Reading a nanobody interface on a WYL domain-containing protein

The surface this binder covers is made of short stretches of beta strand and the loops beside them, with a nonpolar patch bordered by charged and polar side chains. It belongs to a WYL domain-containing protein from an Acidobacteriota bacterium, and the sequence shown may be just one domain. The binder is a 116-residue nanobody (VHH). All structures and effects here are computed rather than measured, with each outcome reflecting how the modelled interface is rated.

Target sequence: MVDAMELQSACDASLRFAIENKRLVCFLYNSKWRVAEPHDYGVKHGASRLLVYQVRGESSGIVRGWKLLDTAKIDQLAVLEATFRGTRGRPDQHHIHWDELFARVR

Starting nanobody: QVQLQESGGGLVQPGGSLRLSCAASGDISRFPFGGWYRQSPGKQRELVATIFRGGSTYHVYSVKGRFTISRENAKNAWYLQMNSLKPEDTGVYYCHAFLRTFKESWGQGTQVTVSS

Predicted structure:
């Protein structure tokens, strides 16, 4: 069994800070810039992952919505000045099972 | 480091048009995204529109179909074309840029007033 501390993202401190302070983040993912609300950060299926609600991004299609991201594929993460209101529903509407939860927005 | 300066604000009648410009002191082709925010009297600053380096745009619902963000890399500038203006569009309009991991930059604002 891999220690959960060994699975922390390279952006661990920034993600915890953004979640705790309800700050938007922006980052490059699959060669496209994204702006999103960071909601849950932890370990799922042996890898560090981030649950976001994407609010804007590079795309011609639908970009808004929930995304579960592999934190190893997140590049150039920045915490923005803009904030968001917090969780988008009741806690039980986030039915993602985490092996280890590092941070969750309130 | 990077300076942003807005222009093009003013007084206009309902239904009228204005074009805002934002001039940057740096090479905007390198900025991941930029855009416009506004602050109406008694309210917090709110997003109006975003343009990404790759050309994708986003407009908030209240301005969609009336406002169009664009950019001109050769002139290091963003623009906001504002048509069918309404009194609720009144406010100070700020240019904004994200400069990668280092910093966001803001202009000083330009007043837009829509009244008869």
């Amino acid at each position: 069994m891999v220690d959960a501390m060994e699975l922390q993202s390279a952006c661990d401190a920034s993600l915890r800070f953004a979640i705790e302070n309800k700050r938007l983040v922006c980052f490059l993912y699959n060669s496209k810039w994204r702006v999103a609300e960071p909601h849950d950060y932890g370990v799922k299926h042996g890898a560090s992952r981030l649950l976001v609600y994407q609010v804007r991004g590079e795309s011609s299609g639908i970009v808004r919505g929930w995304k579960l991201l592999d934190t190893a594929k997140i590049d150039q993460l920045a915490v923005l000045e803009a904030t968001f209101r917090g969780t988008r529903g009741r806690p039980d509407q986030h039915h993602i099972h985490w092996d280890e939860l590092f941070a969750r927005v309130r | 480091q990077v300076q942003l300066q807005e222009s093009g604000g003013g007084l206009v009648q309902p239904g009228g048009s204005l074009r805002l410009s934002c001039a940057a002191s740096g090479d905007i082709s390198r900025f991941p995204f930029g855009g416009w925010y506004r602050q109406s009297p008694g309210k917090q600053r709110e997003l109006v529109a975003t343009i990404f380096r790759g050309g994708s745009t986003y407009h908030v619902y209240s301005v969609k179909g009336r406002f169009t963000i664009s950019r001109e890399n050769a002139k290091n500038a963003w623009y906001l074309q504002m048509n069918s203006l309404k009194p609720e569009d009144t406010g100070v309009y700020y240019c904004h840029a994200f400069l990668r991991t280092f910093k966001e930059s803001w202009g000083q604002g330009t007043q837009v007033t829509v009244s008869s």

Numbering runs sequentially along each chain and follows no antibody scheme. The target's nonpolar patch comprises C26, W33 and V35 in strands, plus A78 and L80 in a loop, and the nanobody meets it mainly with CDR1 and CDR3. CDR2 lies along target R56, G57 and E58, while the end of CDR3 and the following framework reach target E81. Each step mutates the best design so far, which I call the template.

Step 1. Benchmarked against the starting design, F98L ranks higher for predicted binding. In CDR3, the nanobody's F98 packs against target C26, W33, A78 and L80. Leucine gives up W33 and keeps the other three. A shorter contact list doesn't explain a gain, but one reasonable inference is that a branched aliphatic side chain fits this nonpolar spot more comfortably than a flat ring. F98L goes into the template.

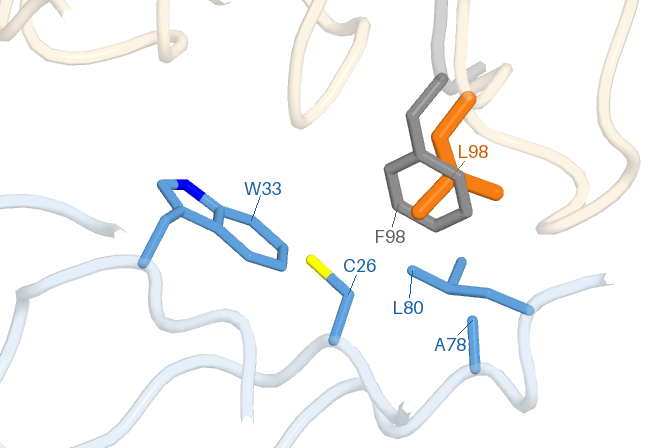
F98L beside target C26, W33, A78 and L80, with the old side chain in gray, the new one in orange and the target's residues in blue. The close-ups each come from a single predicted structure, whose polar contacts are dashed; a bond that most other predictions lack is treated as absent in the text.

Step 2. Modelled with the target, the G54S variant appears to be a stronger binder than the template. Glycine at this CDR2 position offers only a backbone hydrogen bond to target E58. Serine keeps that bond, adds one from its side chain and packs against the same glutamate. The backbone of nanobody R53 also gains a bond to target E58, and nanobody F102 trades contact with target A78 for target W33. A small hydroxyl donor suits a carboxylate, so the richer bonding is the likely source of the gain. The template now carries F98L and G54S.

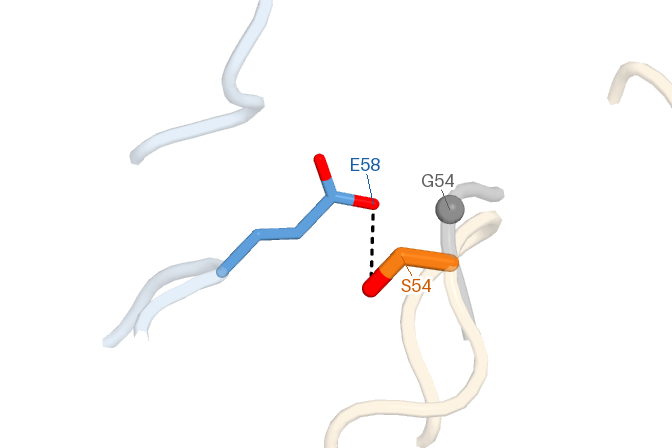
Close-up of G54S with target E58.

Step 3. The L98G variant is predicted to bind much less tightly than the template. The nanobody's L98 rests on target C26, A78 and L80, whereas the glycine version yields no reliable pose from which to read new contacts. Presumably, removing the side chain leaves that patch uncovered and makes CDR3 floppier. The position can do without a ring, but it seems to need some nonpolar bulk. Leucine stays.

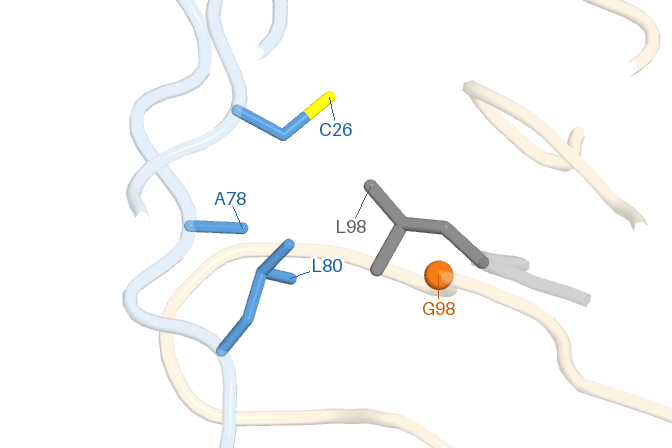
Close-up of L98G with target C26, A78 and L80.

Step 4. Predicted binding with S56G worsens sharply. The nanobody's S56, in CDR2, lies against target E58, and with glycine the complex can't be placed with confidence. That is a big effect for one modest contact. My guess is that the added backbone freedom also unsettles the turn that presents nanobody R53 and S54 to the same glutamate. The mutation is dropped.

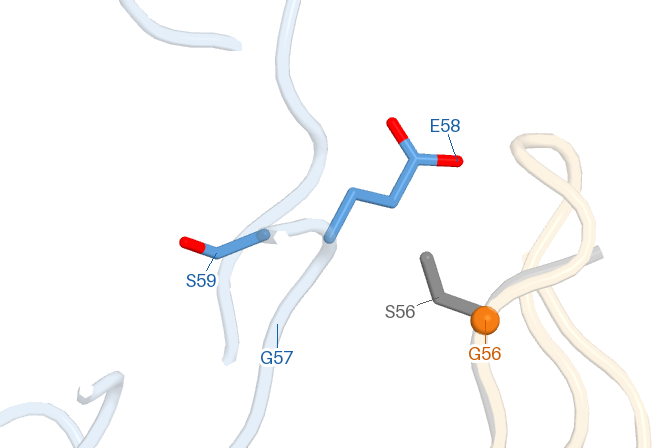
S56G laid onto the template's pose, with target G57, E58 and S59.

Step 5. Once F102W is introduced, the computed interaction weakens greatly. In the template, F102 of CDR3 sits against target W33 and Q76. The tryptophan variant has no dependable binding geometry. Its double ring offers more surface, but may simply be too large for the room beside those two target residues. The template keeps its phenylalanine.

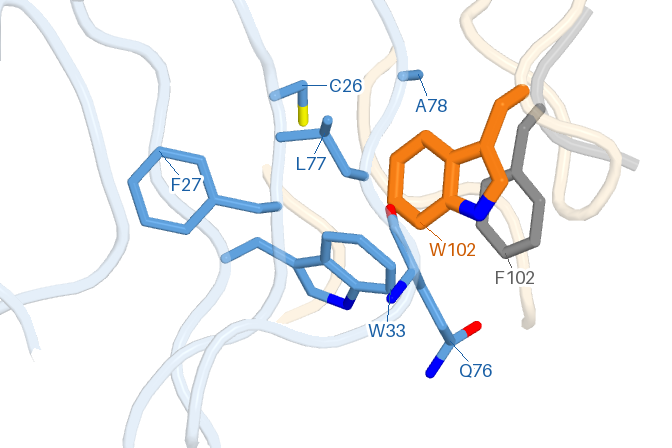
F102W laid onto the template's pose, among target C26, F27, W33, Q76, L77 and A78.

Step 6. With P32Y, the nanobody is expected to bind far less avidly. Its P32, in CDR1, packs against target W33, and the tyrosine variant finds no convincing placement. Two aromatic rings might seem natural partners, but proline already presents a compact ring to the tryptophan while restricting its own backbone. Tyrosine probably sacrifices both that fit and that restraint. Proline is retained.

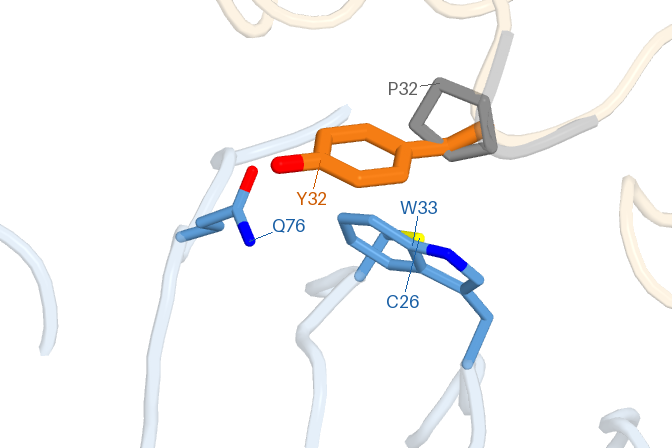
P32Y laid onto the template's pose, with target C26, W33 and Q76.

Step 7. Set against the template, Y58T ranks far lower for predicted binding. The nanobody's Y58, in CDR2, packs against target R56, while threonine only grazes target G57. The pose shifts as well: nanobody F33 loses target L80, and nanobody F52 loses target V35 and R56. An aromatic face is a good partner for arginine's flat, positively charged end, and losing it plausibly lets the whole binder slip. Tyrosine stays.

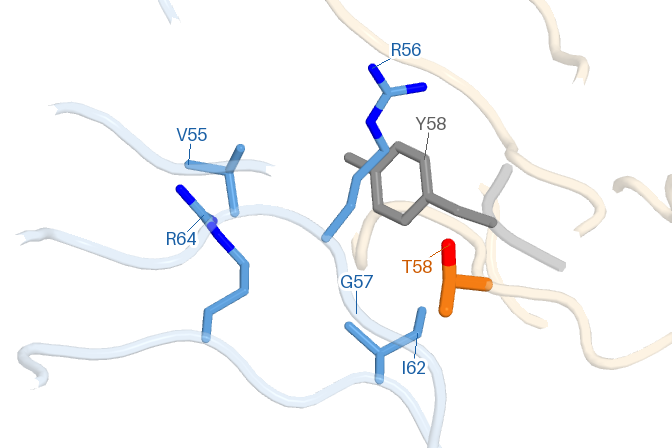
Close-up of Y58T with target V55, R56, G57, I62 and R64.

Step 8. In the modelled complex, F102N looks about as good a binder as the template. The nanobody's F102 packs on target W33 and Q76; asparagine instead hydrogen bonds to the backbone of target L77 and touches target A78. Elsewhere, nanobody R53 gains packing on target W33, and nanobody S56 gains a hydrogen bond to target E58. Against that, nanobody T50 loses its bond to target R56, and target E58 loses both packing from nanobody F52 and the backbone bond from nanobody R53. The trades seem to cancel, so this position can evidently take a smaller polar residue. The template is unchanged.

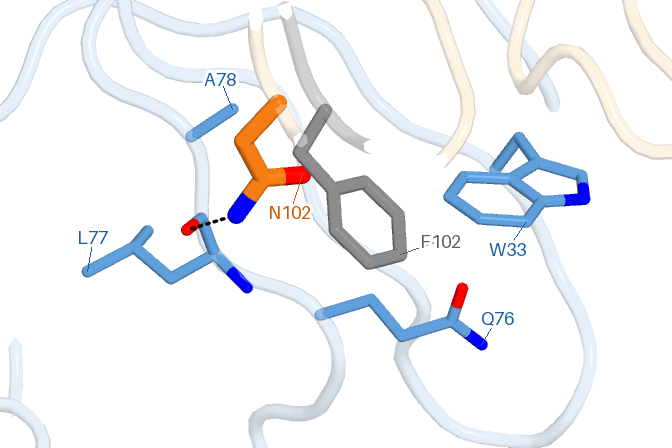
Close-up of F102N with target W33, Q76, L77 and A78.

Step 9. The P32R variant should, by prediction, bind much less tightly than the template. The CDR1 proline's contact with target W33 gives way to a complex too uncertain to interpret. Arginine can stack on tryptophan in principle, but it is long, flexible and charged, and likely a poor stand-in for a rigid little ring beside a nonpolar patch. It is not carried forward.

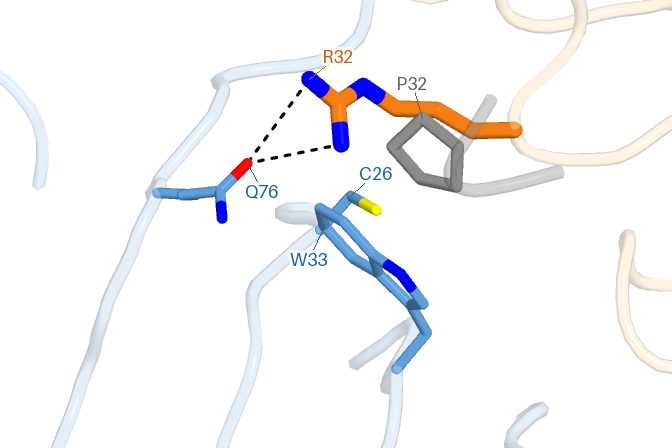
Close-up of P32R with target C26, W33 and Q76.

Step 10. Computed binding with E104L falls steeply. The nanobody's E104, in CDR3, packs against target L80 and E81 and hydrogen bonds to the backbone of that E81, although this puts two negative charges close together. Leucine removes the like-charge pairing, yet produces no trustworthy pose. Its side chain can't form hydrogen bonds, so I infer that the bond to the target's backbone is worth more than the repulsion costs. Glutamate stays.

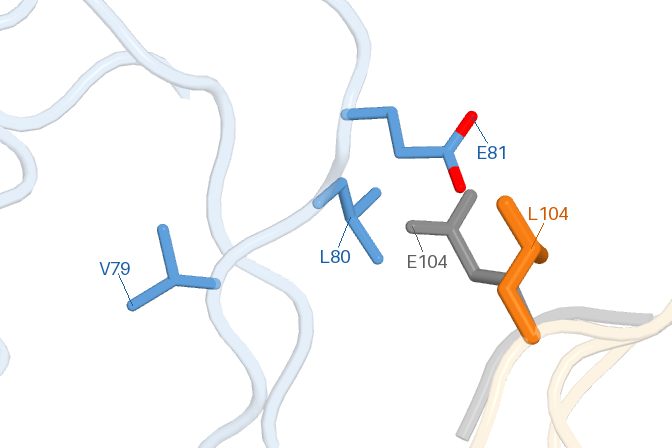
E104L laid onto the template's pose, with target V79, L80 and E81.

Step 11. When P32G is introduced, the modelled interaction becomes much weaker. Nothing is left of the CDR1 ring that rests on target W33, and no credible pose emerges. Glycine is too small to crowd anything, so excess bulk can't be the whole explanation at this position. Lost packing and a looser loop are the likelier causes. The template keeps P32.

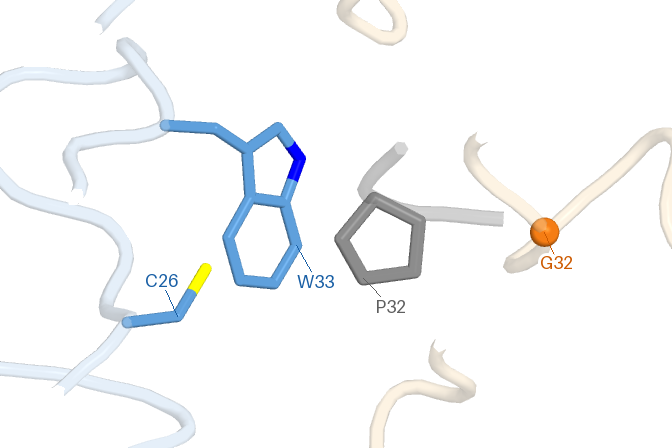
P32G laid onto the template's pose, with target C26 and W33.

Step 12. With F52I, the prediction is for far less avid binding. The nanobody's F52, in CDR2, reaches target W33, V35, R56, G57 and E58, linking the nonpolar patch to the charged stretch beside it. The isoleucine variant doesn't settle into a clear binding mode. It is still hydrophobic, but a shorter side chain that branches near the backbone probably can't span the same surface. Phenylalanine stays.

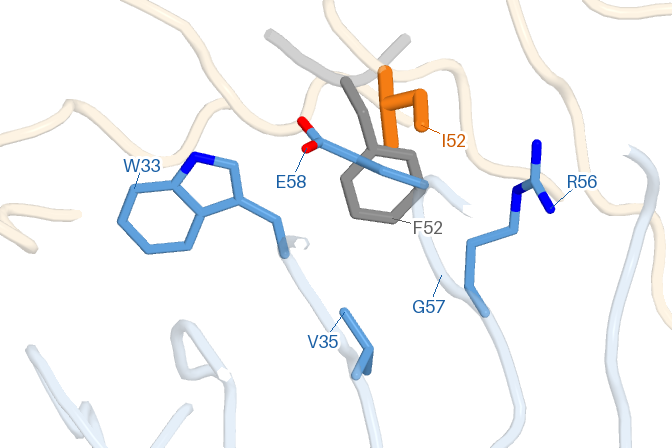
Close-up of F52I with target W33, V35, R56, G57 and E58.

Step 13. Compared with the template, F52Y ranks far lower for predicted binding. Tyrosine preserves the CDR2 ring that lies among target W33, V35 and R56 through E58, and adds only a hydroxyl, yet its pose is unreliable. The site may have neither room nor a bonding partner for that group. Taken with isoleucine, this suggests a close match to phenylalanine's shape, and the template keeps it.

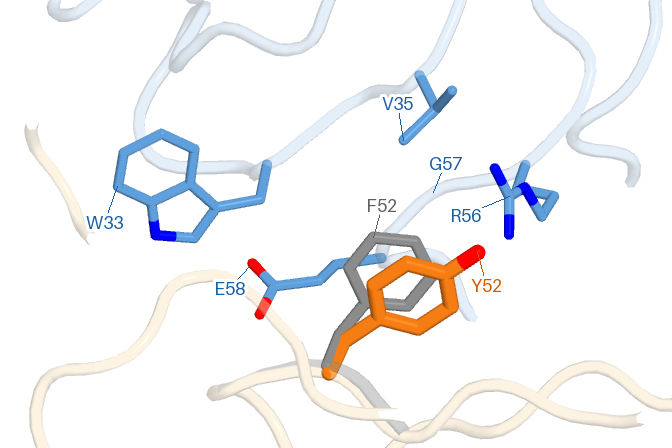
F52Y laid onto the template's pose, with target W33, V35, R56, G57 and E58.

Step 14. Modelled in complex, the F102L variant comes out as a stronger binder than the template. Leucine at this CDR3 position packs against target W33 and Q76, just as phenylalanine does, so the contacts alone don't explain the gain. With tryptophan much worse and asparagine level, a fair reading is that space is limited and a medium-sized nonpolar side chain fills it best. F102L joins F98L and G54S in the template.

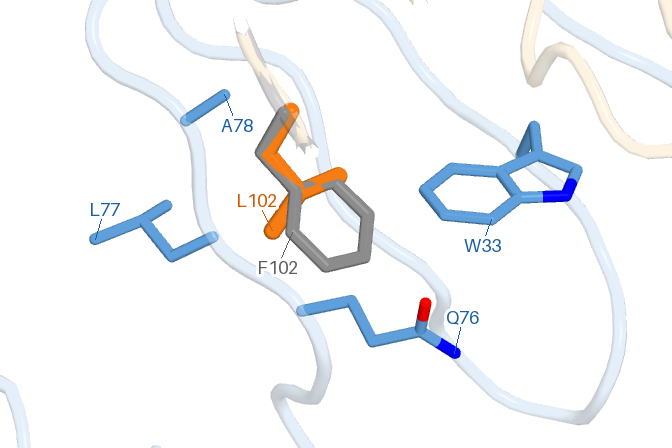
Close-up of F102L with target W33, Q76, L77 and A78.

Step 15. The P32A variant is predicted to bind far less tightly than this new template. Where the CDR1 proline lies against target W33, alanine leaves the binder without a well-defined position. Being small and nonpolar is apparently not enough, perhaps because a methyl group neither covers the tryptophan as the ring does nor restrains the backbone as firmly. The mutation is discarded.

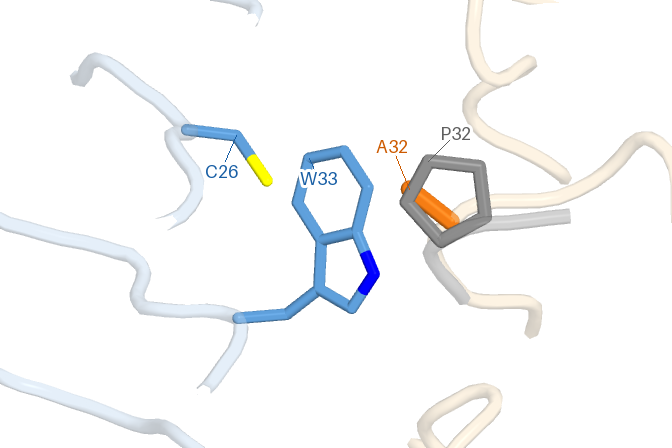
P32A laid onto the template's pose, with target C26 and W33.

Step 16. Expected binding with P32M worsens greatly. Methionine has ample nonpolar surface to replace the CDR1 proline's contact with target W33, but again there is no dependable pose to inspect. Aromatic, charged, tiny and flexible nonpolar replacements all fare badly here, which points to proline's particular geometry as the thing that matters. P32 stays.

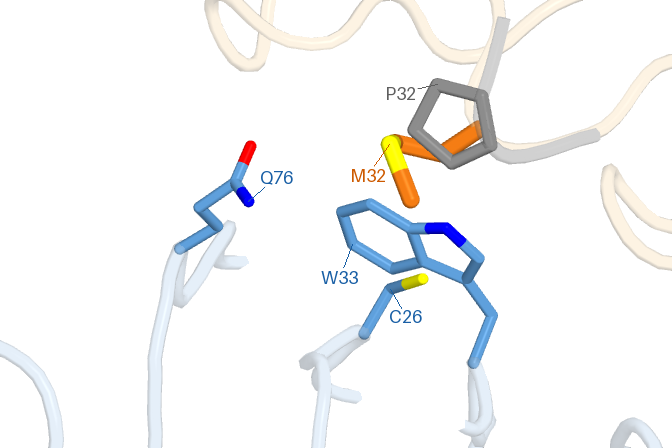
P32M laid onto the template's pose, with target C26, W33 and Q76.

Step 17. Once F33L is introduced, the predicted interaction is essentially unaltered. The nanobody's F33, in CDR1, packs against target C26, V35 and L80. Leucine only brushes the first two and loses the third. The contacts don't explain why this costs so little, though nanobody L98 and F52 touch the same three target residues between them and may compensate. With no gain, the template keeps F33.

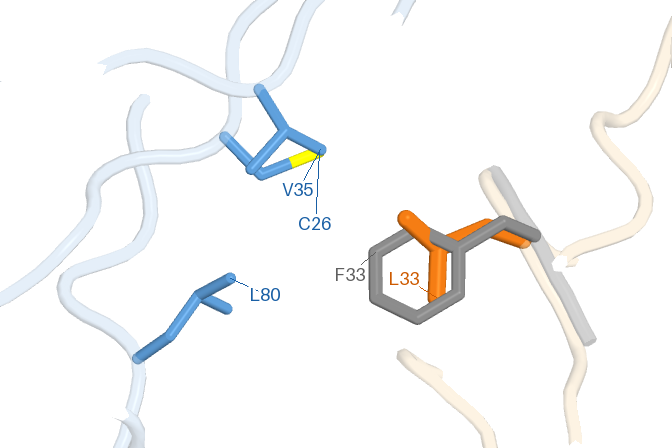
Close-up of F33L with target C26, V35 and L80.

Step 18. With Y58L, the nanobody is predicted to bind much less avidly. Leucine at this CDR2 position still packs against target R56, as tyrosine does. However, nanobody R53 loses its backbone bond to target E58, nanobody S56 loses its packing on that glutamate, and nanobody L98 loses target L80. As with threonine, the damage spreads beyond the mutated site. Merely touching the arginine seems insufficient, and the aromatic ring may help hold the binder in register. Tyrosine stays.

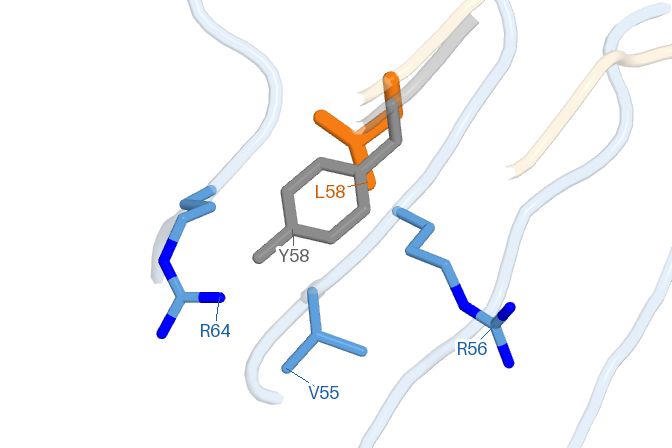
Close-up of Y58L with target V55, R56 and R64.

The best design overall is the template from step 14, carrying G54S, F98L and F102L. It ranks far above the starting nanobody for predicted binding, and its interface is modelled with confidence.

Final nanobody: QVQLQESGGGLVQPGGSLRLSCAASGDISRFPFGGWYRQSPGKQRELVATIFRSGSTYHVYSVKGRFTISRENAKNAWYLQMNSLKPEDTGVYYCHALLRTLKESWGQGTQVTVSS

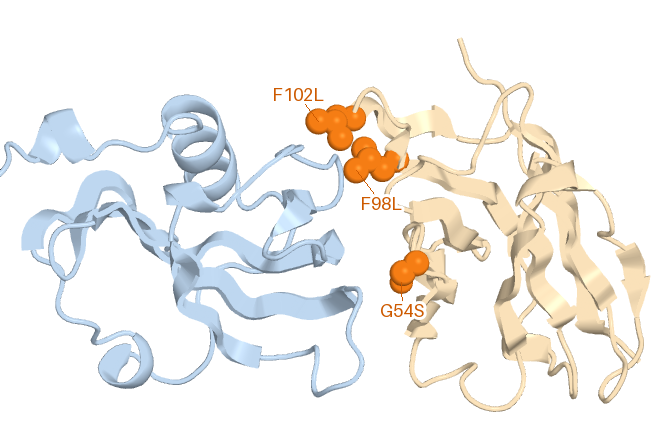
The whole final complex, with the target in pale blue, the nanobody in pale orange and the side chains that differ from the start as orange spheres.

So what does this target want from a binder? Over its nonpolar patch, the predictions favor a close fit more than sheer size. That means leucine at nanobody position 98 against target C26, A78 and L80, leucine at 102 against target W33 and Q76, proline at 32 against target W33, and phenylalanine at 52 bridging toward target R56 through E58. There is some latitude in the nanobody at 33, which tolerates leucine, and at 102, which takes asparagine about as well as phenylalanine.

Around the polar border, the predictions favor serines at nanobody 54 and 56 for target E58, tyrosine at nanobody 58 against target R56, and glutamate at nanobody 104 bonding to the backbone of target E81. In the nanobody, they argue against glycine at 56 or 98, tryptophan at 102, replacing P32, even conservative swaps at F52, giving up the ring of Y58, and trading E104 for a nonpolar residue just to relieve a like-charge contact.